Scientist: What is the target, and where on it does the binder sit?

Colleague: It is a PqqD family chaperone of lasso peptide biosynthesis, from Micromonosporaceae, possibly just one domain of the protein. The site covers a small beta sheet, its exposed edge and the helices beside it. Nothing here is tested in an assay: the structures and all effects on binding are a model's predictions.

Scientist: The target sequence is: MTLRLHDDIVLNETEYGAVLLNQRRGTYWQLNPTGTAIIKAMLENDDVEATAKVLAERFDVDFERACQDVRSLVAEMQAAGAFR

The starting design, a 94-residue minibinder, is: SSLVSKIISEFIKLMQELDKKAKGKKGKEEEEEEEGEYPKKFVESYEFSPKQQKALKYFRYYLKRAKEMDEEHESEEEAEELLEEFREKLKKVL

The two are predicted to dock like this:
Amino acid sequence: MTLRLHDDIVLNETEYGAVLLNQRRGTYWQLNPTGTAIIKAMLENDDVEATAKVLAERFDVDFERACQDVRSLVAEMQAAGAFR
Amino acid sequence: SSLVSKIISEFIKLMQELDKKAKGKKGKEEEEEEEGEYPKKFVESYEFSPKQQKALKYFRYYLKRAKEMDEEHESEEEAEELLEEFREKLKKVL
């Protein structure tokens, strides 16, 4: 396990996805259900290809596009301070 | 897990209620993820509104209290009292 939420981040699953909030800074993110699945999988495994494979099996999206989207979501959230 | 989790859940409910009130006009298109459709966007980021910032101060205090009570194994009655106290503070923000 190598991807971990920053200590300031609280994650709470909701009816329509998840909310992550930075309890020290006063910012938050709202993930839709697919985004929630991506982040949960990455927190469990830190494995882009395994996560993208699940997406490609569930949706009409090719594997390479799913890989790109997984990387982009993690990178966006990392740049915003979600991870250690 | 239970008291801390409940404090977190209450705060997030308030956050979402305040967001709905700020967008209470019919301009917010709820992005329903249609079954089987791959979404084009996965995350939206927000800064807290002034009311949400006020609520955050209560959240920090009560989260700390909840963690302390969990460590000291306080009674269920005391835990429920704290949670109700927090709910009352949040009502004043709404």

How do they fit together?

Colleague: The binder's first helix lies across the target's sheet, touching Val10, Asn12, Val19, Leu21 and Tyr28. A binder loop runs along the target's helices and leads into a strand, which pairs with the sheet edge through backbone hydrogen bonds. The binder's second helix meets the target's loop at Gln23 and Arg24.

Scientist: The first step is Q53R, in the binder's second helix. What happens?

Colleague: The prediction is essentially unchanged, so the starting design remains the current lead. Glutamine and arginine both only graze the target's Arg25 and Gly26, probably too lightly for the added charge to matter.

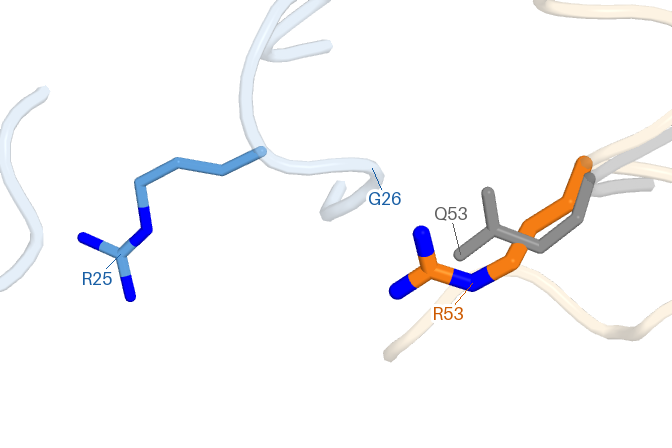
Q53R beside the target's Arg25 and Gly26, with the old side chain gray, the new one orange and target residues blue. Here and below, any dashes link polar atoms that lie close in one sampled model; the text goes by what most predictions agree on, which may be fewer bonds.

Scientist: What about P39H in the loop with E47S in the strand?

Colleague: That pair comes out behind in the prediction. The binder's Pro39 rests against the target's Thr34, whereas histidine only brushes Asn32, and the binder's Glu33 loses a hydrogen bond to Thr34. Position 47 is peripheral with either side chain. The loop may be disturbed, but neither substitution is isolated.

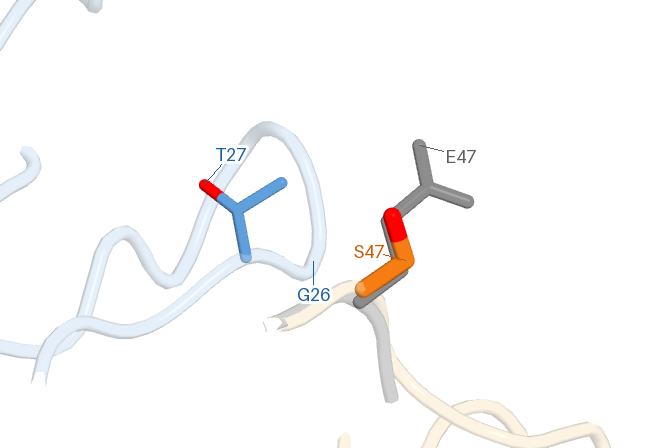
E47S with the target's Gly26 and Thr27.

Scientist: And E33Y with Y38F, both in the loop?

Colleague: They are computed to be unfavorable. The binder's Glu33 touches the target's Pro33 and hydrogen-bonds to Thr34, while tyrosine finds no lasting partner. Phenylalanine at 38 still lies against the target's Phe59, Val61 and Asp69, but lacks the hydroxyl that bonds to Asp69. Either polar loss could be responsible.

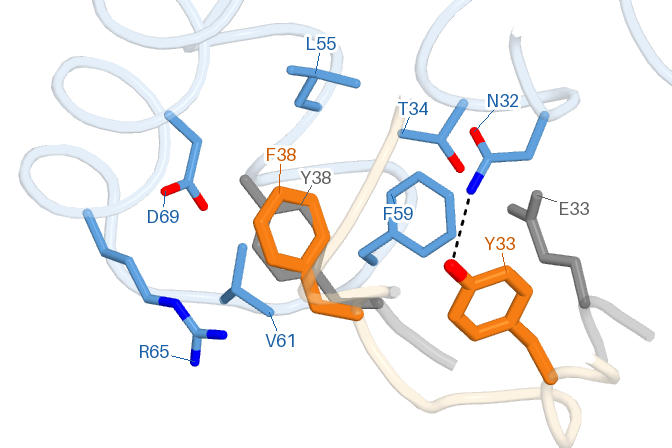
Y38F and E33Y with target residues including Thr34, Phe59, Val61 and Asp69.

Scientist: How does S45M in the strand do alongside R60Y in the second helix?

Colleague: The result is a poorer predicted binder. Methionine touches the target's Trp29, as serine does. The binder's Arg60 hydrogen-bonds to the backbone of the target's Gln23 and Arg24, while tyrosine keeps only the Gln23 bond and leans on that residue. These modest differences don't reveal which substitution costs more.

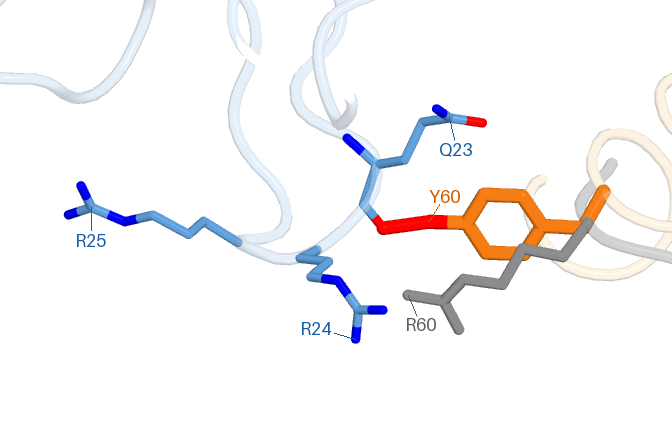
R60Y with the target's Gln23, Arg24 and Arg25.

Scientist: What does M15I do in the first helix?

Colleague: It comes out ahead in the prediction and becomes the current lead. Both side chains sit against the target's Tyr28. Elsewhere, the binder's Glu33 picks up the target's Tyr16, and its Ser45 leaves Trp29. A stiffer, branched side chain may fit the aromatic ring better, though the contacts alone don't explain the gain.

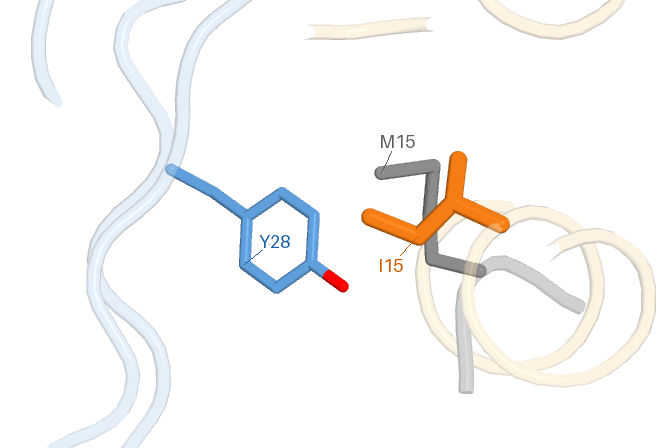
M15I with the target's Tyr28.

Scientist: With Ile15 in place, what about R60N?

Colleague: It comes out level, and the current lead stays. Asparagine gives up the bond to the target's Arg24 but reaches both the backbone and side chain of Gln23. A short, neutral polar group appears sufficient here.

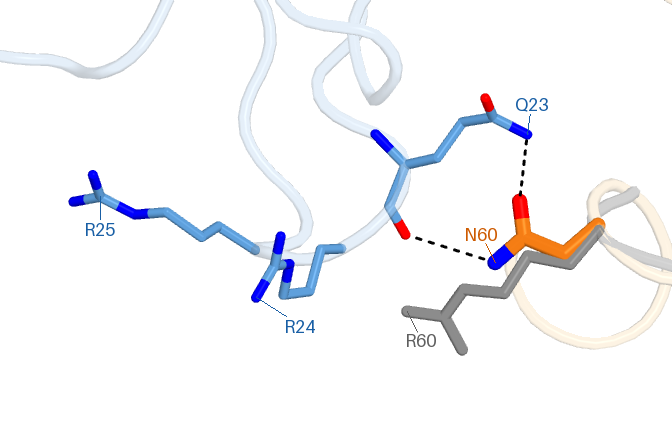
R60N with the target's Gln23, Arg24 and Arg25.

Scientist: Then F42I in the loop with Y46G in the strand?

Colleague: The calculation strongly disfavors them. The binder's Phe42 fits among the target's Thr34, Gly35, Ile38, Asp69 and Leu73, and isoleucine retains only Thr34 and Leu73. Glycine removes the ring that lies against the target's Tyr28. Both positions keep their backbone hydrogen bonds, so lost side-chain packing is a likely cause, although I can't divide it between them.

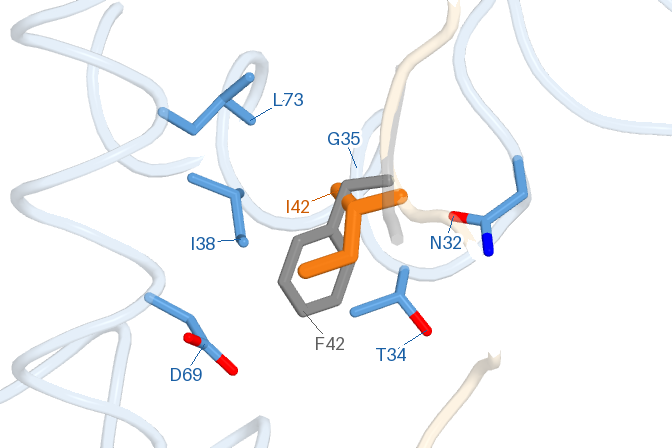
F42I with target residues including Thr34, Ile38, Asp69 and Leu73.

Scientist: How does R60Q compare?

Colleague: It performs about the same in silico and isn't adopted. Glutamine holds the backbone of the target's Gln23 and lets go of Arg24, which suggests the Arg24 bond is dispensable.

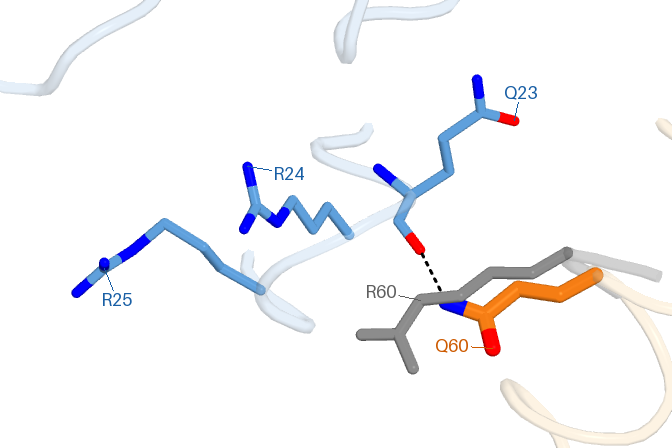
R60Q with the target's Gln23, Arg24 and Arg25.

Scientist: What about P39Y and F48L, in the loops on either side of the strand?

Colleague: The calculation is indifferent, so the current lead stands. Tyrosine loses proline's contact with the target's Thr34 and settles on nothing else. Leucine drops the target's Thr27 but keeps Leu21, Gly26, Tyr28 and the backbone bond to Gly26. Unless the effects cancel, neither original ring seems essential.

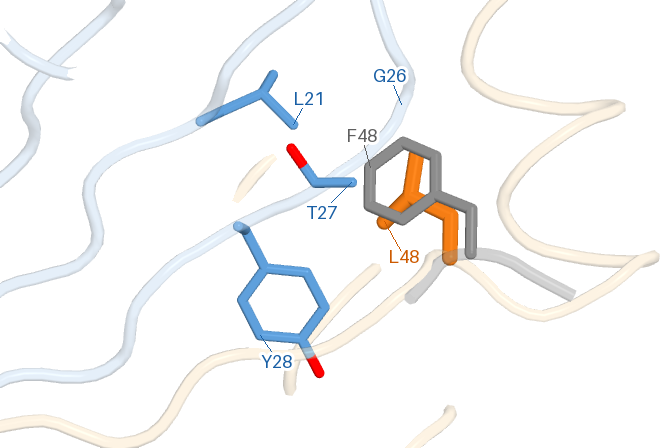
F48L with the target's Leu21, Gly26, Thr27 and Tyr28.

Scientist: And F11S, in the first helix?

Colleague: It underperforms in silico. The binder's Phe11 covers the target's Leu21, which serine no longer reaches. The second helix gains contacts with the target's Val10 and Gln23, but these apparently don't replace a large hydrophobic side chain over the sheet.

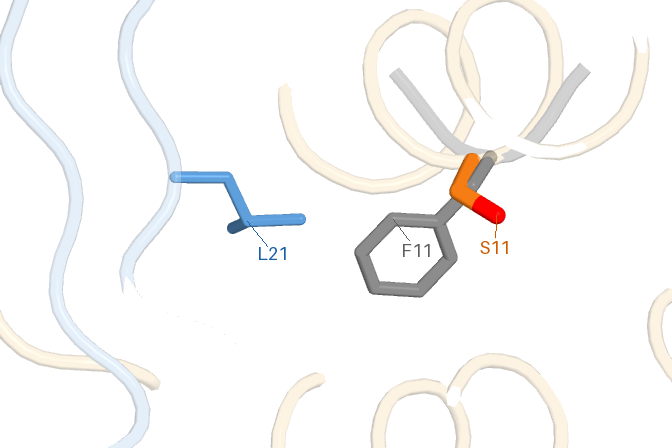
F11S with the target's Leu21.

Scientist: Suppose K41I in the loop is combined with R60L?

Colleague: That falls far behind in the prediction. The binder's Lys41 makes a backbone hydrogen bond to the target's Asn32. Isoleucine instead turns toward Thr34, Ile38, Asp69 and Leu73, the pocket used by the binder's Phe42, while the binder's Lys40 takes over the Asn32 bond. It looks as though the loop slips by a residue. Leucine at 60 also touches the target's Gln23 without any hydrogen bond, so either substitution may contribute.

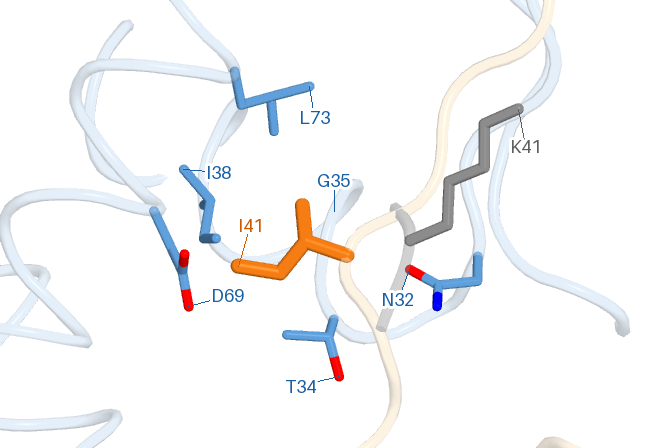
K41I with target residues including Asn32, Thr34, Ile38 and Leu73.

Scientist: What of G36M in the loop together with Y46G?

Colleague: The combination is a poorer predicted binder. Position 36 only skims the target's Phe59, before and after. Glycine at 46 again keeps the backbone pairing with the target's Tyr28 but loses the side-chain contact, and the binder's Glu35 gains contacts with Asn32 and Pro33. Both designs with Y46G fall behind, which casts suspicion on it without isolating it.

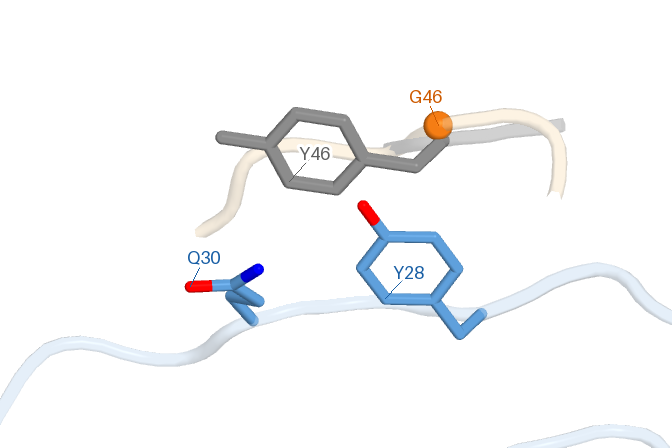
Y46G with the target's Tyr28 and Gln30.

Scientist: What happens when E44R reverses a charge in the strand?

Colleague: The prediction hardly moves, and glutamate stays. Either residue pairs with the target's Gln30 through the backbone, which probably explains why the charge matters so little.

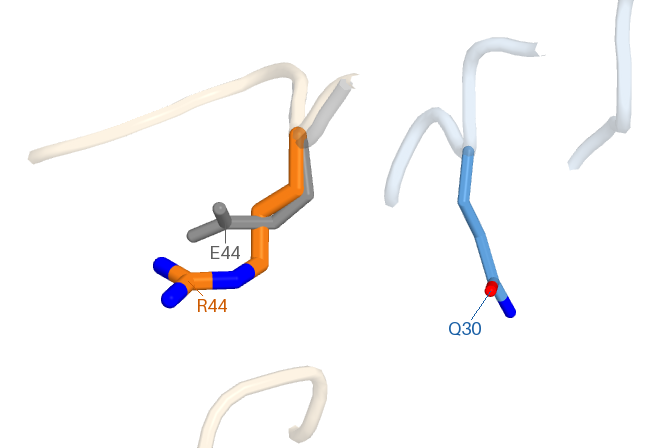
E44R with the target's Gln30.

Scientist: And P39K with L56I, in the loop and second helix?

Colleague: Together they are disfavored by the calculation. Lysine trades proline's contact with the target's Thr34 for a faint one with Asn32, while isoleucine touches Gln23 just as leucine does. The design with P39Y also loses that Thr34 contact and stays level, so the contacts leave this drop unexplained.

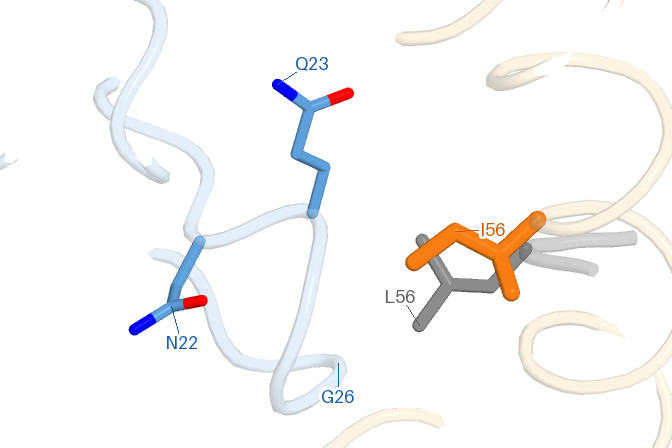
L56I with the target's Asn22, Gln23 and Gly26.

Scientist: How does R60K fare?

Colleague: It ties with the current lead in the prediction and isn't kept. Lysine loses the bond to the target's Arg24, but bonds to the Gln23 backbone and lies along that residue. Like asparagine and glutamine, it supplies a hydrogen-bond donor, which seems to matter more than charge.

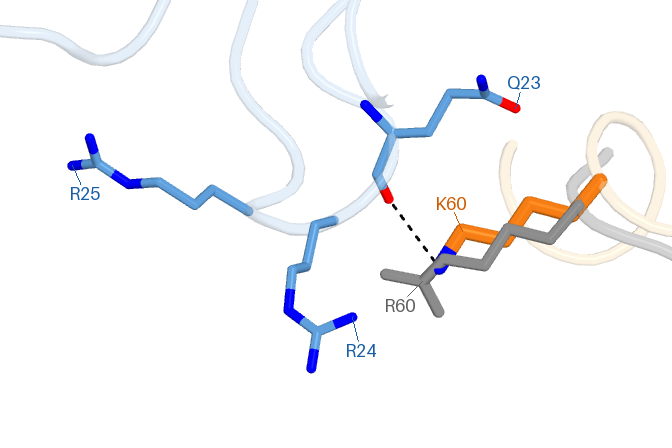
R60K with the target's Gln23, Arg24 and Arg25.

Scientist: What about L56F, in the same helix?

Colleague: There is no real computed difference, so leucine stays. The ring extends beyond the target's Gln23 to Arg24, Arg25 and Gly26. However, the binder's Phe59 loses its contact with Gln23, and its Arg60 loses the bond to that residue's backbone. The gains and losses may offset each other.

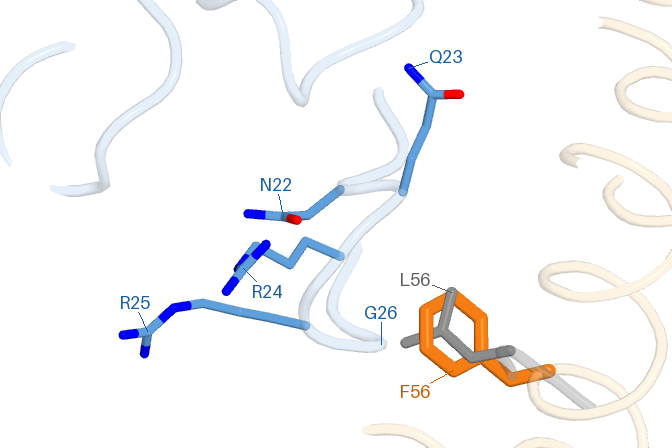
L56F with the target's loop from Asn22 to Gly26.

Scientist: And F42D, in the loop?

Colleague: It is computed to be strongly unfavorable. Aspartate keeps the backbone pairing with the target's Asn32 and adds a hydrogen bond there, but loses phenylalanine's contacts with Ile38 and Leu73 and puts a negative charge near Asp69. An underfilled hydrophobic pocket and charge repulsion are the likely reasons, and here the substitution stands alone.

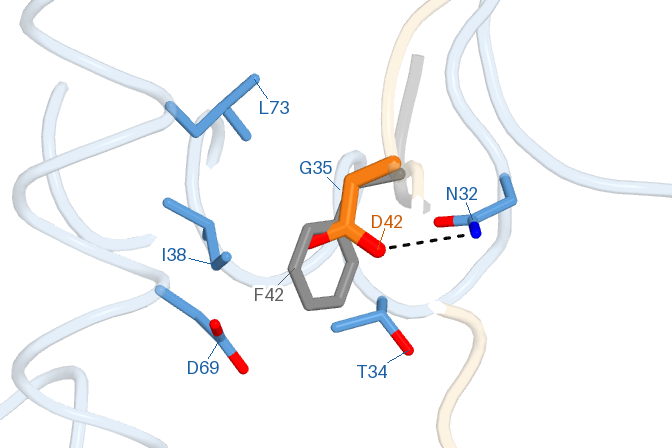
F42D with target residues including Asn32, Ile38, Asp69 and Leu73.

Scientist: What about F48L after the strand, with L63Y in the second helix?

Colleague: This pair outperforms the current lead in silico and replaces it. Leucine at 48 keeps the backbone bond to the target's Gly26 and touches Gly26 and Tyr28, while giving up Leu21 and Thr27. The binder's Leu63 hardly reaches the target's Gln23, whereas tyrosine lies against both Gln23 and Val10. Since F48L is level when paired with P39Y, that wider reach is a plausible source of the gain, but L63Y never appears alone.

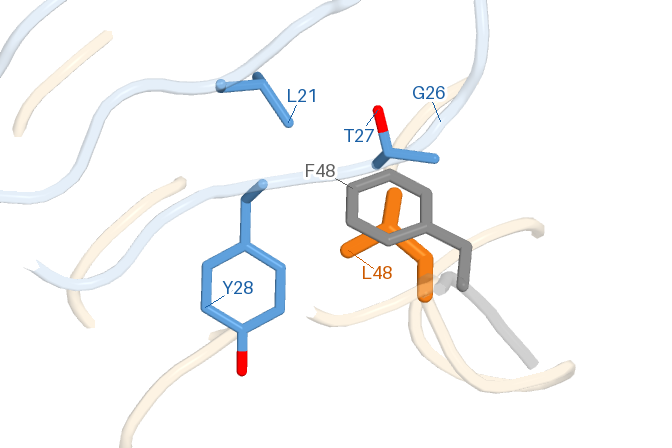
F48L with the target's Leu21, Gly26, Thr27 and Tyr28.

Scientist: Which design is best overall?

Colleague: The one carrying M15I, F48L and L63Y. It is a better predicted binder than the start, with a confidently modelled interface. Its sequence is: SSLVSKIISEFIKLIQELDKKAKGKKGKEEEEEEEGEYPKKFVESYELSPKQQKALKYFRYYYKRAKEMDEEHESEEEAEELLEEFREKLKKVL

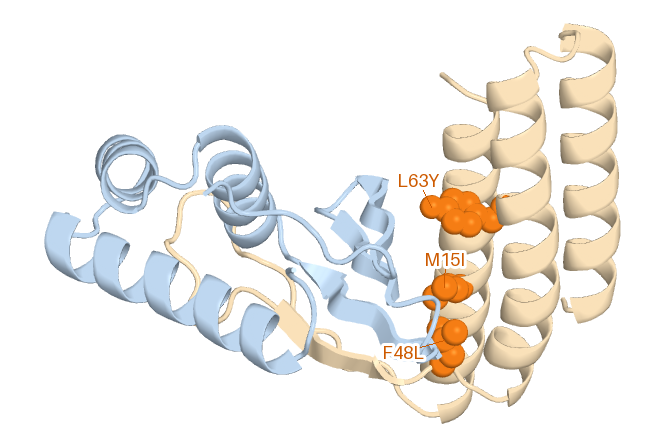
The whole final complex, with the target pale blue, the binder pale orange and side chains that differ from the start as orange spheres.

Scientist: So what does this target want from a binder?

Colleague: The predictions favor a strand and flanking loops that pair with the sheet edge, with binder positions 42, 44, 46 and 48 bonding to the backbone of the target's Asn32, Gln30, Tyr28 and Gly26. That pairing appears to need side-chain support, most clearly phenylalanine at 42 in the pocket by the target's Ile38 and Leu73.

Over the sheet, they favor a large hydrophobic residue at 11 against the target's Leu21, and isoleucine over methionine at 15 against Tyr28. Evidence from paired substitutions also supports the binder's Tyr46, the hydrogen-bonding Glu33 and Tyr38, and Tyr63 combined with Leu48. Position 60 accepts arginine, lysine, glutamine or asparagine facing the target's Gln23, while 44 and 53 tolerate arginine and 56 tolerates phenylalanine without a computed gain.

The predictions argue most directly against an acid at 42, near the target's Asp69, and a small polar residue at 11. Less certainly, they discourage isoleucine at 41 or 42, glycine at 46, and leucine or tyrosine at 60.